Client: The target is a DUF2577 domain-containing protein from Bacillota, possibly just one domain of it: MLDIIKKASLGAVANTNPVSLAYGLVTVADPLEVELNQRIRLSGAALVLPETVMESSVEFNGTKHTVRRGLMPGDRVLLMRMQGGQSYIVLDRLVEP

The starting design is a 75-residue minibinder: SPLRADLARASPREREHTLRAMLSAIRYFRRLVRSSAASPRQRRIYRALLDAVIENFGDDPEYRREVDEVRREAQ

Here is the predicted structure of the unmutated complex.
């Protein structure tokens, strides 16, 4: 009974806020903040970062070498808004075409 | 759906970039799920990414290999 009610409630929220793409501007790198427009800024639990947008480094002979820089203010990012509108995945950093 | 509409407006290069970014995100969340480190929310995100690839790229012959791999993973 409770599981069915919980699943129905989650389904109703998801149907009102379907998955979509969004573009954002990184305004603060740490803690990460991303601005969608003048009214909407995302931070904290609203943002989910896969490995692709995180700093990546390798260690060679005890020395750390950065292979991929992390997000910085001014970076533009592609976001996927998940069902329910509570979470955005930062899919990748965008480069100027 | 909004995602399908977004992708329909995208150039072929933007569509490919979006797919590659989604596949990279899937790889990351797969590692979390397989290592038992994923939260319930992250497991839902992982499932949603798999479903989104299948739904939005499943009829694209150019990406058949990629989509078939995602379909097998989603089973």
């Amino acid at each position: 009974m409770l599981d069915i009610i919980k699943k129905a409630s989650l389904g109703a929220v998801a149907n009102t806020n379907p998955v979509s793409l969004a573009y954002g501007l990184v305004t603060v790198a740490d803690p990460l903040e991303v601005e969608l427009n003048q009214r909407i800024r995302l931070s904290g639990a609203a943002l989910v970062l896969p490995e692709t947008v995180m700093e990546s480094s390798v260690e060679f002979n005890g020395t750390k070498h950065t292979v991929r820089r992390g997000l910085m203010p001014g970076d533009r990012v592609l976001l996927m808004r998940m069902q329910g509108g509570q979470s955005y995945i930062v899919l990748d950093r965008l480069v100027e075409p | 759906s909004p995602l399908r509409a977004d992708l329909a407006r995208a150039s072929p290069r933007e569509r490919e970039h979006t797919l590659r970014a989604m596949l990279s995100a899937i790889r990351y969340f797969r590692r979390l799920v397989r290592s038992s480190a994923a939260s319930p929310r992250q497991r839902r995100i992982y499932r949603a990414l798999l479903d989104a690839v299948i739904e939005n790229f499943g009829d694209d012959p150019e990406y058949r290999r990629e989509v078939d791999e995602v379909r097998r993973e989603a089973q």

How does it sit on the target?

Consultant: Every structure and outcome here is computed, with nothing measured in an experiment. The binder's first helix lies against target P18, V19 and L21. Its second crosses the target's hydrophobic strand residues L78, M80 and L91 and reaches the loop bearing V48, P50 and E51. Its third meets target A45, V48, S87 and I89. Each trial is compared with the parent, meaning the best design so far.

Client: What does R to E at position 31 do?

Consultant: Predicted affinity falls sharply. Binder R31, in the second helix, forms a salt bridge with target E51, whereas glutamate finds no lasting partner, probably because the two negative charges repel. Binder M22 also loses contact with target L91, and binder A25 with target P50.

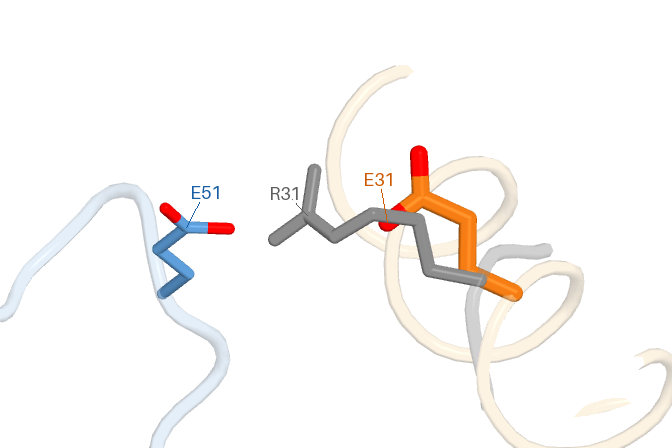
R to E at position 31 beside target E51, with the old side chain gray, the new one orange and the target blue. The close-ups each come from a single predicted structure, whose polar contacts are dashed; the text counts only contacts that most of the models share.

Client: And R to F at position 41?

Consultant: That variant is predicted to bind far worse. In the third helix, R41 rests against target A45 and hydrogen bonds to its backbone and to target S87. A phenyl ring cannot donate such bonds, which may be why the binder no longer has a reliable placement.

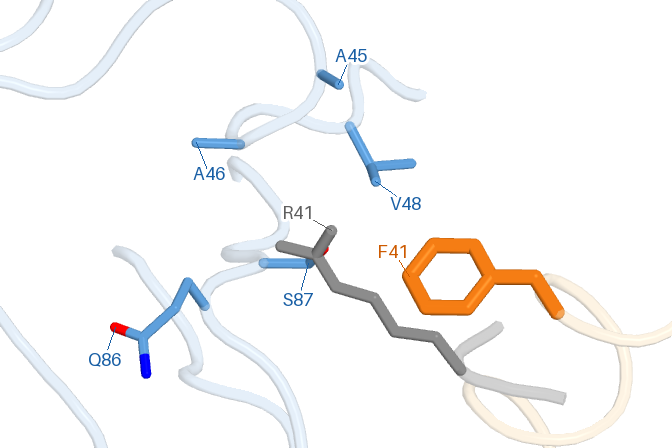
R to F at position 41, with target A45, V48 and S87.

Client: What about M to E at position 22?

Consultant: It is predicted to impair binding severely. M22, in the second helix, lies against target M80 and L91, and with glutamate the binding arrangement becomes uncertain. Burying a charge against those hydrophobic side chains is likely to be costly.

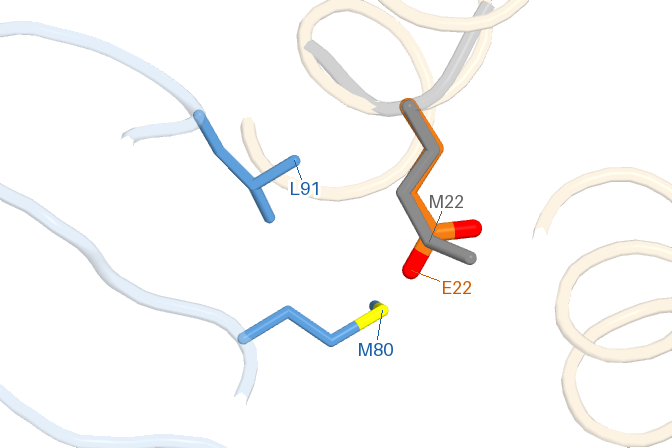
M to E at position 22, overlaid on the parent's pose, with target M80 and L91.

Client: How does R to G at position 41 fare?

Consultant: It is predicted to be very harmful. Glycine removes the side chain that reaches target A45 and S87, and no dependable complex emerges. Its flexibility may also loosen the third helix.

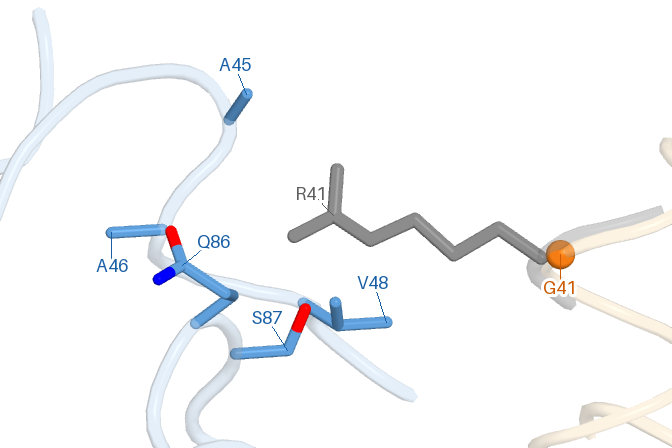
R to G at position 41, overlaid on the parent's pose, with target A45, V48 and S87.

Client: Suppose L to M at position 3 comes with T to F at position 18?

Consultant: The pair is predicted to bind worse. In the first helix, M3 keeps leucine's contacts with target V19 and L21, but the backbone-to-backbone hydrogen bond to V19 disappears. In the second, F18 keeps threonine's contact with target L78 and adds L21, which binder L7 now touches too. The added packing may not repay the lost bond, though this trial cannot separate the substitutions.

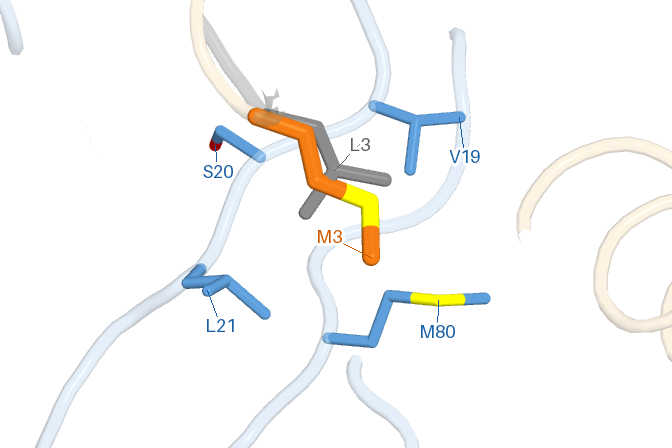
L to M at position 3, with target V19, S20, L21 and M80.

Client: What of D to N at position 6 with A to K at position 37?

Consultant: Predicted affinity falls steeply. D6, in the first helix, touches target L21 and hydrogen bonds to its backbone, while A37 sits in a binder loop without a regular target partner. The variant cannot be placed with confidence, and either substitution could be responsible.

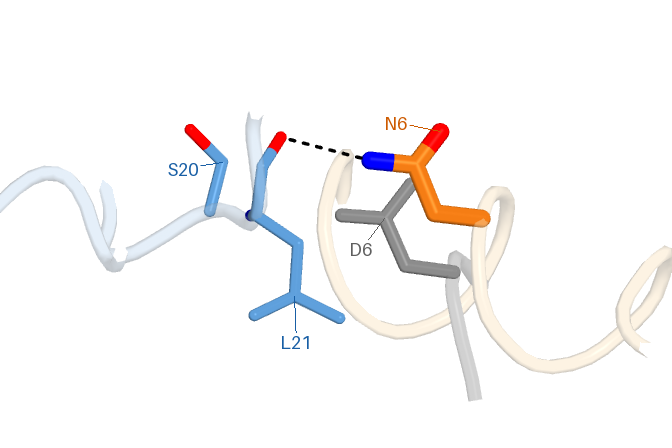
D to N at position 6, with target S20 and L21.

Client: And F to W at position 29?

Consultant: This is predicted to impair binding greatly. F29, in the second helix, leans on target V48, but tryptophan leaves the docking unresolved. Its larger ring may not fit against that target loop.

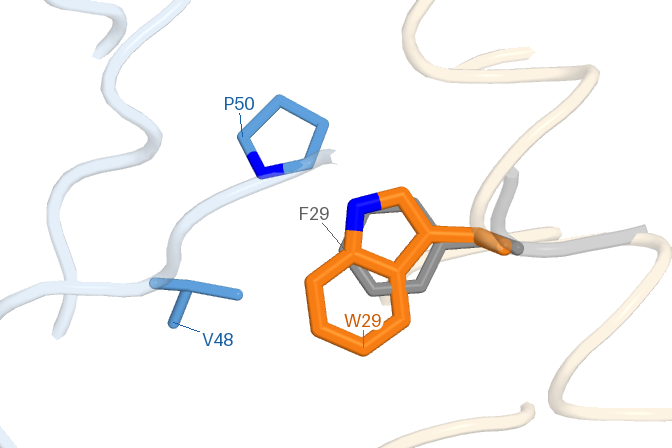
F to W at position 29, overlaid on the parent's pose, with target V48 and P50.

Client: What happens with P to F at position 2?

Consultant: The design is predicted to bind much worse. P2 begins the first helix and nestles against target P18. With phenylalanine there is no trustworthy arrangement to inspect, but the spot may suit a compact ring better than a bulky aromatic one.

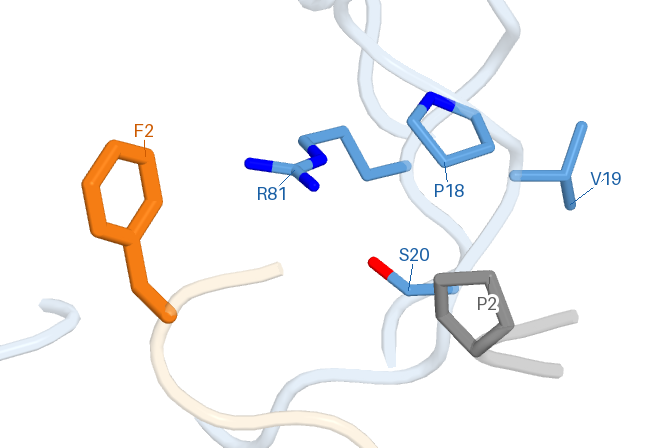
P to F at position 2, overlaid on the parent's pose, with target P18, V19 and S20.

Client: How about S to A at position 35?

Consultant: Predicted affinity rises, and this variant becomes the parent. Neither residue makes a lasting target contact, so contacts at this position do not explain the gain. Alanine favors helices and may steady the second one.

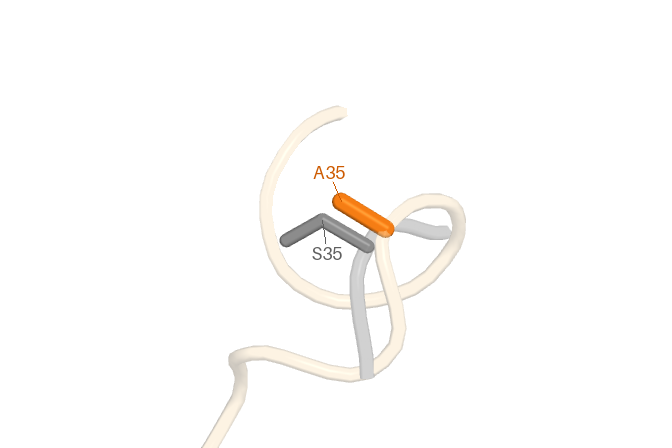
S to A at position 35, with no target residue near enough to draw.

Client: What does T to F at position 18 do by itself?

Consultant: It is predicted to be very harmful. In this parent, T18 touches target L21 and L78, and phenylalanine keeps both while adding L91. The contacts alone do not explain the loss, although the ring may crowd a space that suits threonine. Touching more of the target need not mean fitting it better.

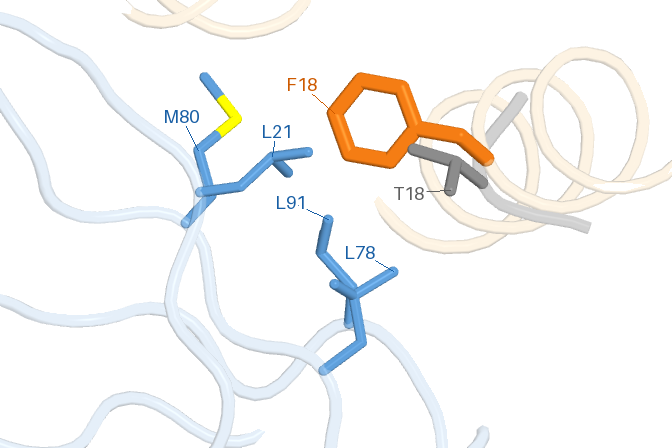
T to F at position 18, with target L21, L78, M80 and L91.

Client: And P to I at position 2 with R to K at position 41?

Consultant: Together they are predicted to impair binding. Binder I2 retains the contact with target P18 and adds S20. Binder K41 keeps arginine's hydrogen bond to the backbone of target A45 and makes one to S87, which this parent lacks. Those contacts offer no clear cause, and neither substitution can be singled out.

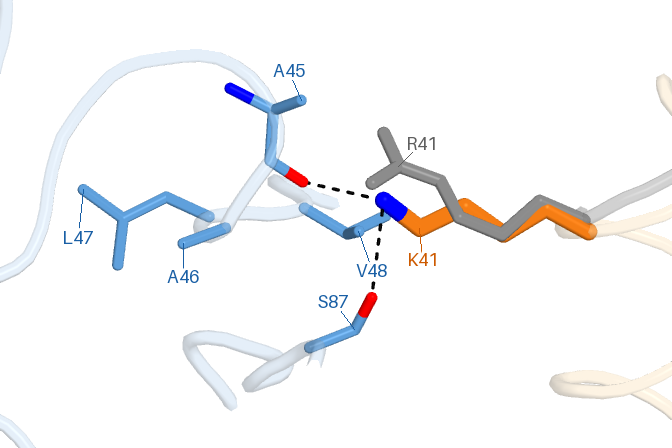
R to K at position 41, with target A45, V48 and S87.

Client: What about F to I at position 29 plus R to F at position 31?

Consultant: That combination is predicted to bind far worse. It replaces both the ring against target V48 and the charge paired with target E51, leaving the binder's placement in doubt. Either loss could weaken the second helix's hold on that loop.

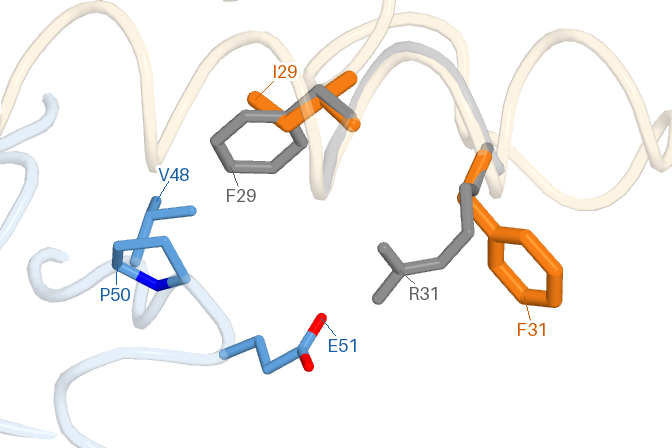
F to I at position 29 and R to F at position 31, overlaid on the parent's pose, with target V48, P50 and E51.

Client: How do H to Y at position 17 and A to M at position 48 fare together?

Consultant: Predicted affinity falls a long way. H17, in the second helix, touches and hydrogen bonds to target D92, while A48, in the third, only grazes target M82. No convincing complex emerges. Tyrosine might spoil the bond's geometry, or methionine might need too much room.

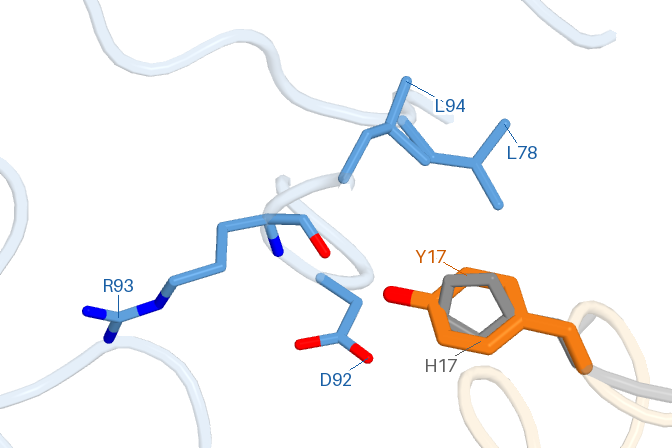
H to Y at position 17, overlaid on the parent's pose, with target L78, D92, R93 and L94.

Client: And L to I at position 49?

Consultant: It is predicted to be highly harmful. Binder L49, in the third helix, sits against target M80 and I89, and with isoleucine the binding mode is unclear. Both are hydrophobic and equal in size, so shape probably matters: isoleucine branches nearer the backbone and suits helices less well.

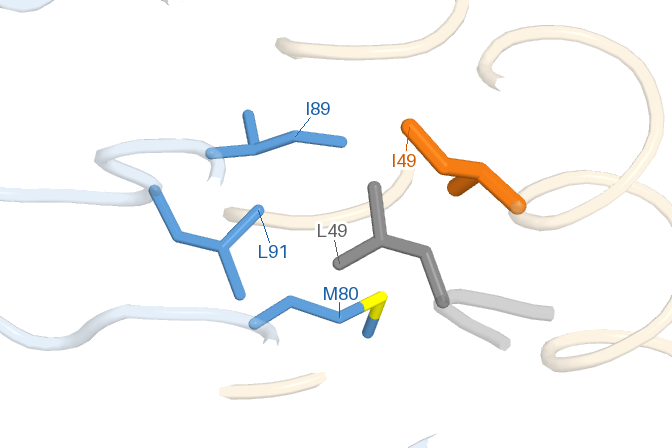
L to I at position 49, with target M80, I89 and L91.

Client: What follows from N to G at position 56?

Consultant: It is predicted to improve binding, and it joins A35 in the parent. Neither residue at this third-helix position holds a target contact, but elsewhere binder L7 now meets target L21 and binder A52 meets target M80. Removing the side chain may let the helices settle differently against the strands.

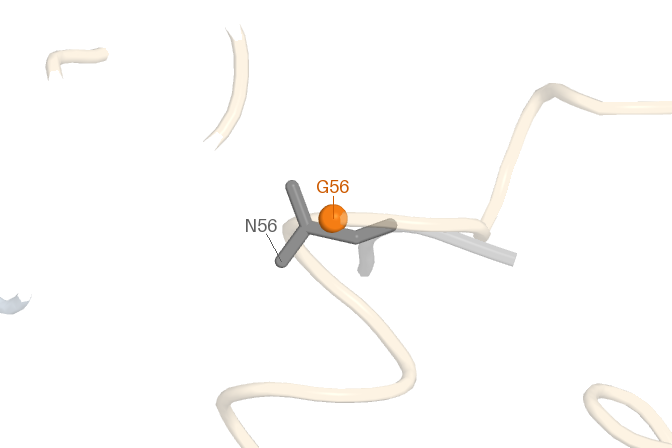
N to G at position 56, with no target residue near enough to draw.

Client: What about S to G at position 36 with I to A at position 45?

Consultant: The pair is predicted to be helpful, and both are carried forward. Position 36, in a binder loop, has no stable target contact before or after. In the third helix, I45 touches target V48, M82 and I89, whereas alanine keeps only I89. Meanwhile binder Y28 gains contact with target M54, and binder F29 with target L49. Binder R41 comes to rest against target A45 but loses a hydrogen bond to S87. A smaller side chain may let its neighbors approach, or the loop may adjust, so neither substitution earns the credit alone.

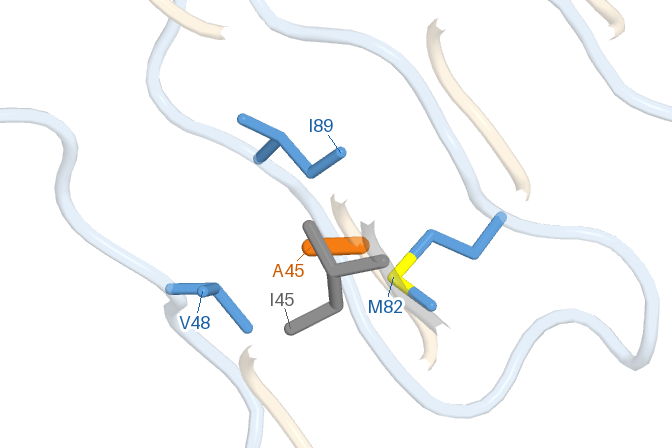
I to A at position 45, with target V48, M82 and I89.

Client: Which design is best overall?

Consultant: The one combining S to A at position 35, S to G at position 36, I to A at position 45 and N to G at position 56. It is predicted to bind far better than the start, with a confidently modelled interface. Its sequence is: SPLRADLARASPREREHTLRAMLSAIRYFRRLVRAGAASPRQRRAYRALLDAVIEGFGDDPEYRREVDEVRREAQ

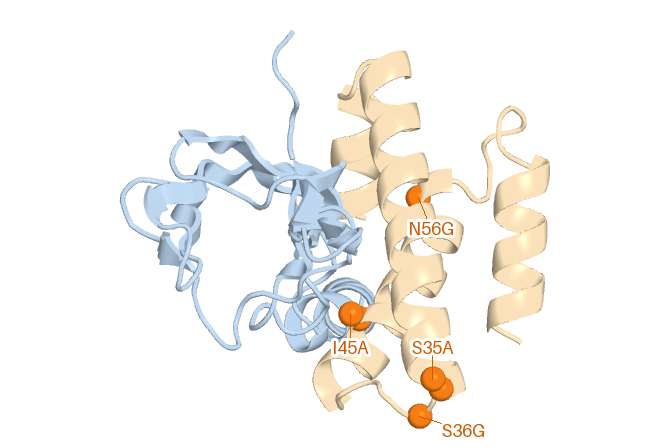
The whole final complex, with the target pale blue, the binder pale orange and side chains that differ from the start as orange spheres.

Client: So what does this target want from a binder?

Consultant: The predictions favor closely fitted hydrophobic contacts supported by specific polar ones. In the first helix, that means compact P2 against target P18, L3 and L7 against target L21, and hydrogen bonds from binder L3 and D6 to the target backbone. In the second, they favor small T18 and nonpolar M22 over the strands, aromatic Y28 and F29 around target P50, H17 bonded to target D92, and positive R31 opposite target E51. In the third, they favor arginine at 41, leucine at 49 against target M80 and I89, and small alanines at 45, 48 and 52.

They argue against negative charge at binder positions 22 and 31, phenylalanine at 2, 18 or 41, glycine at 41, tryptophan at 29 and isoleucine at 49. Every predicted gain comes with smaller side chains, mostly at positions off the contact surface, while the main interface residues stay in place.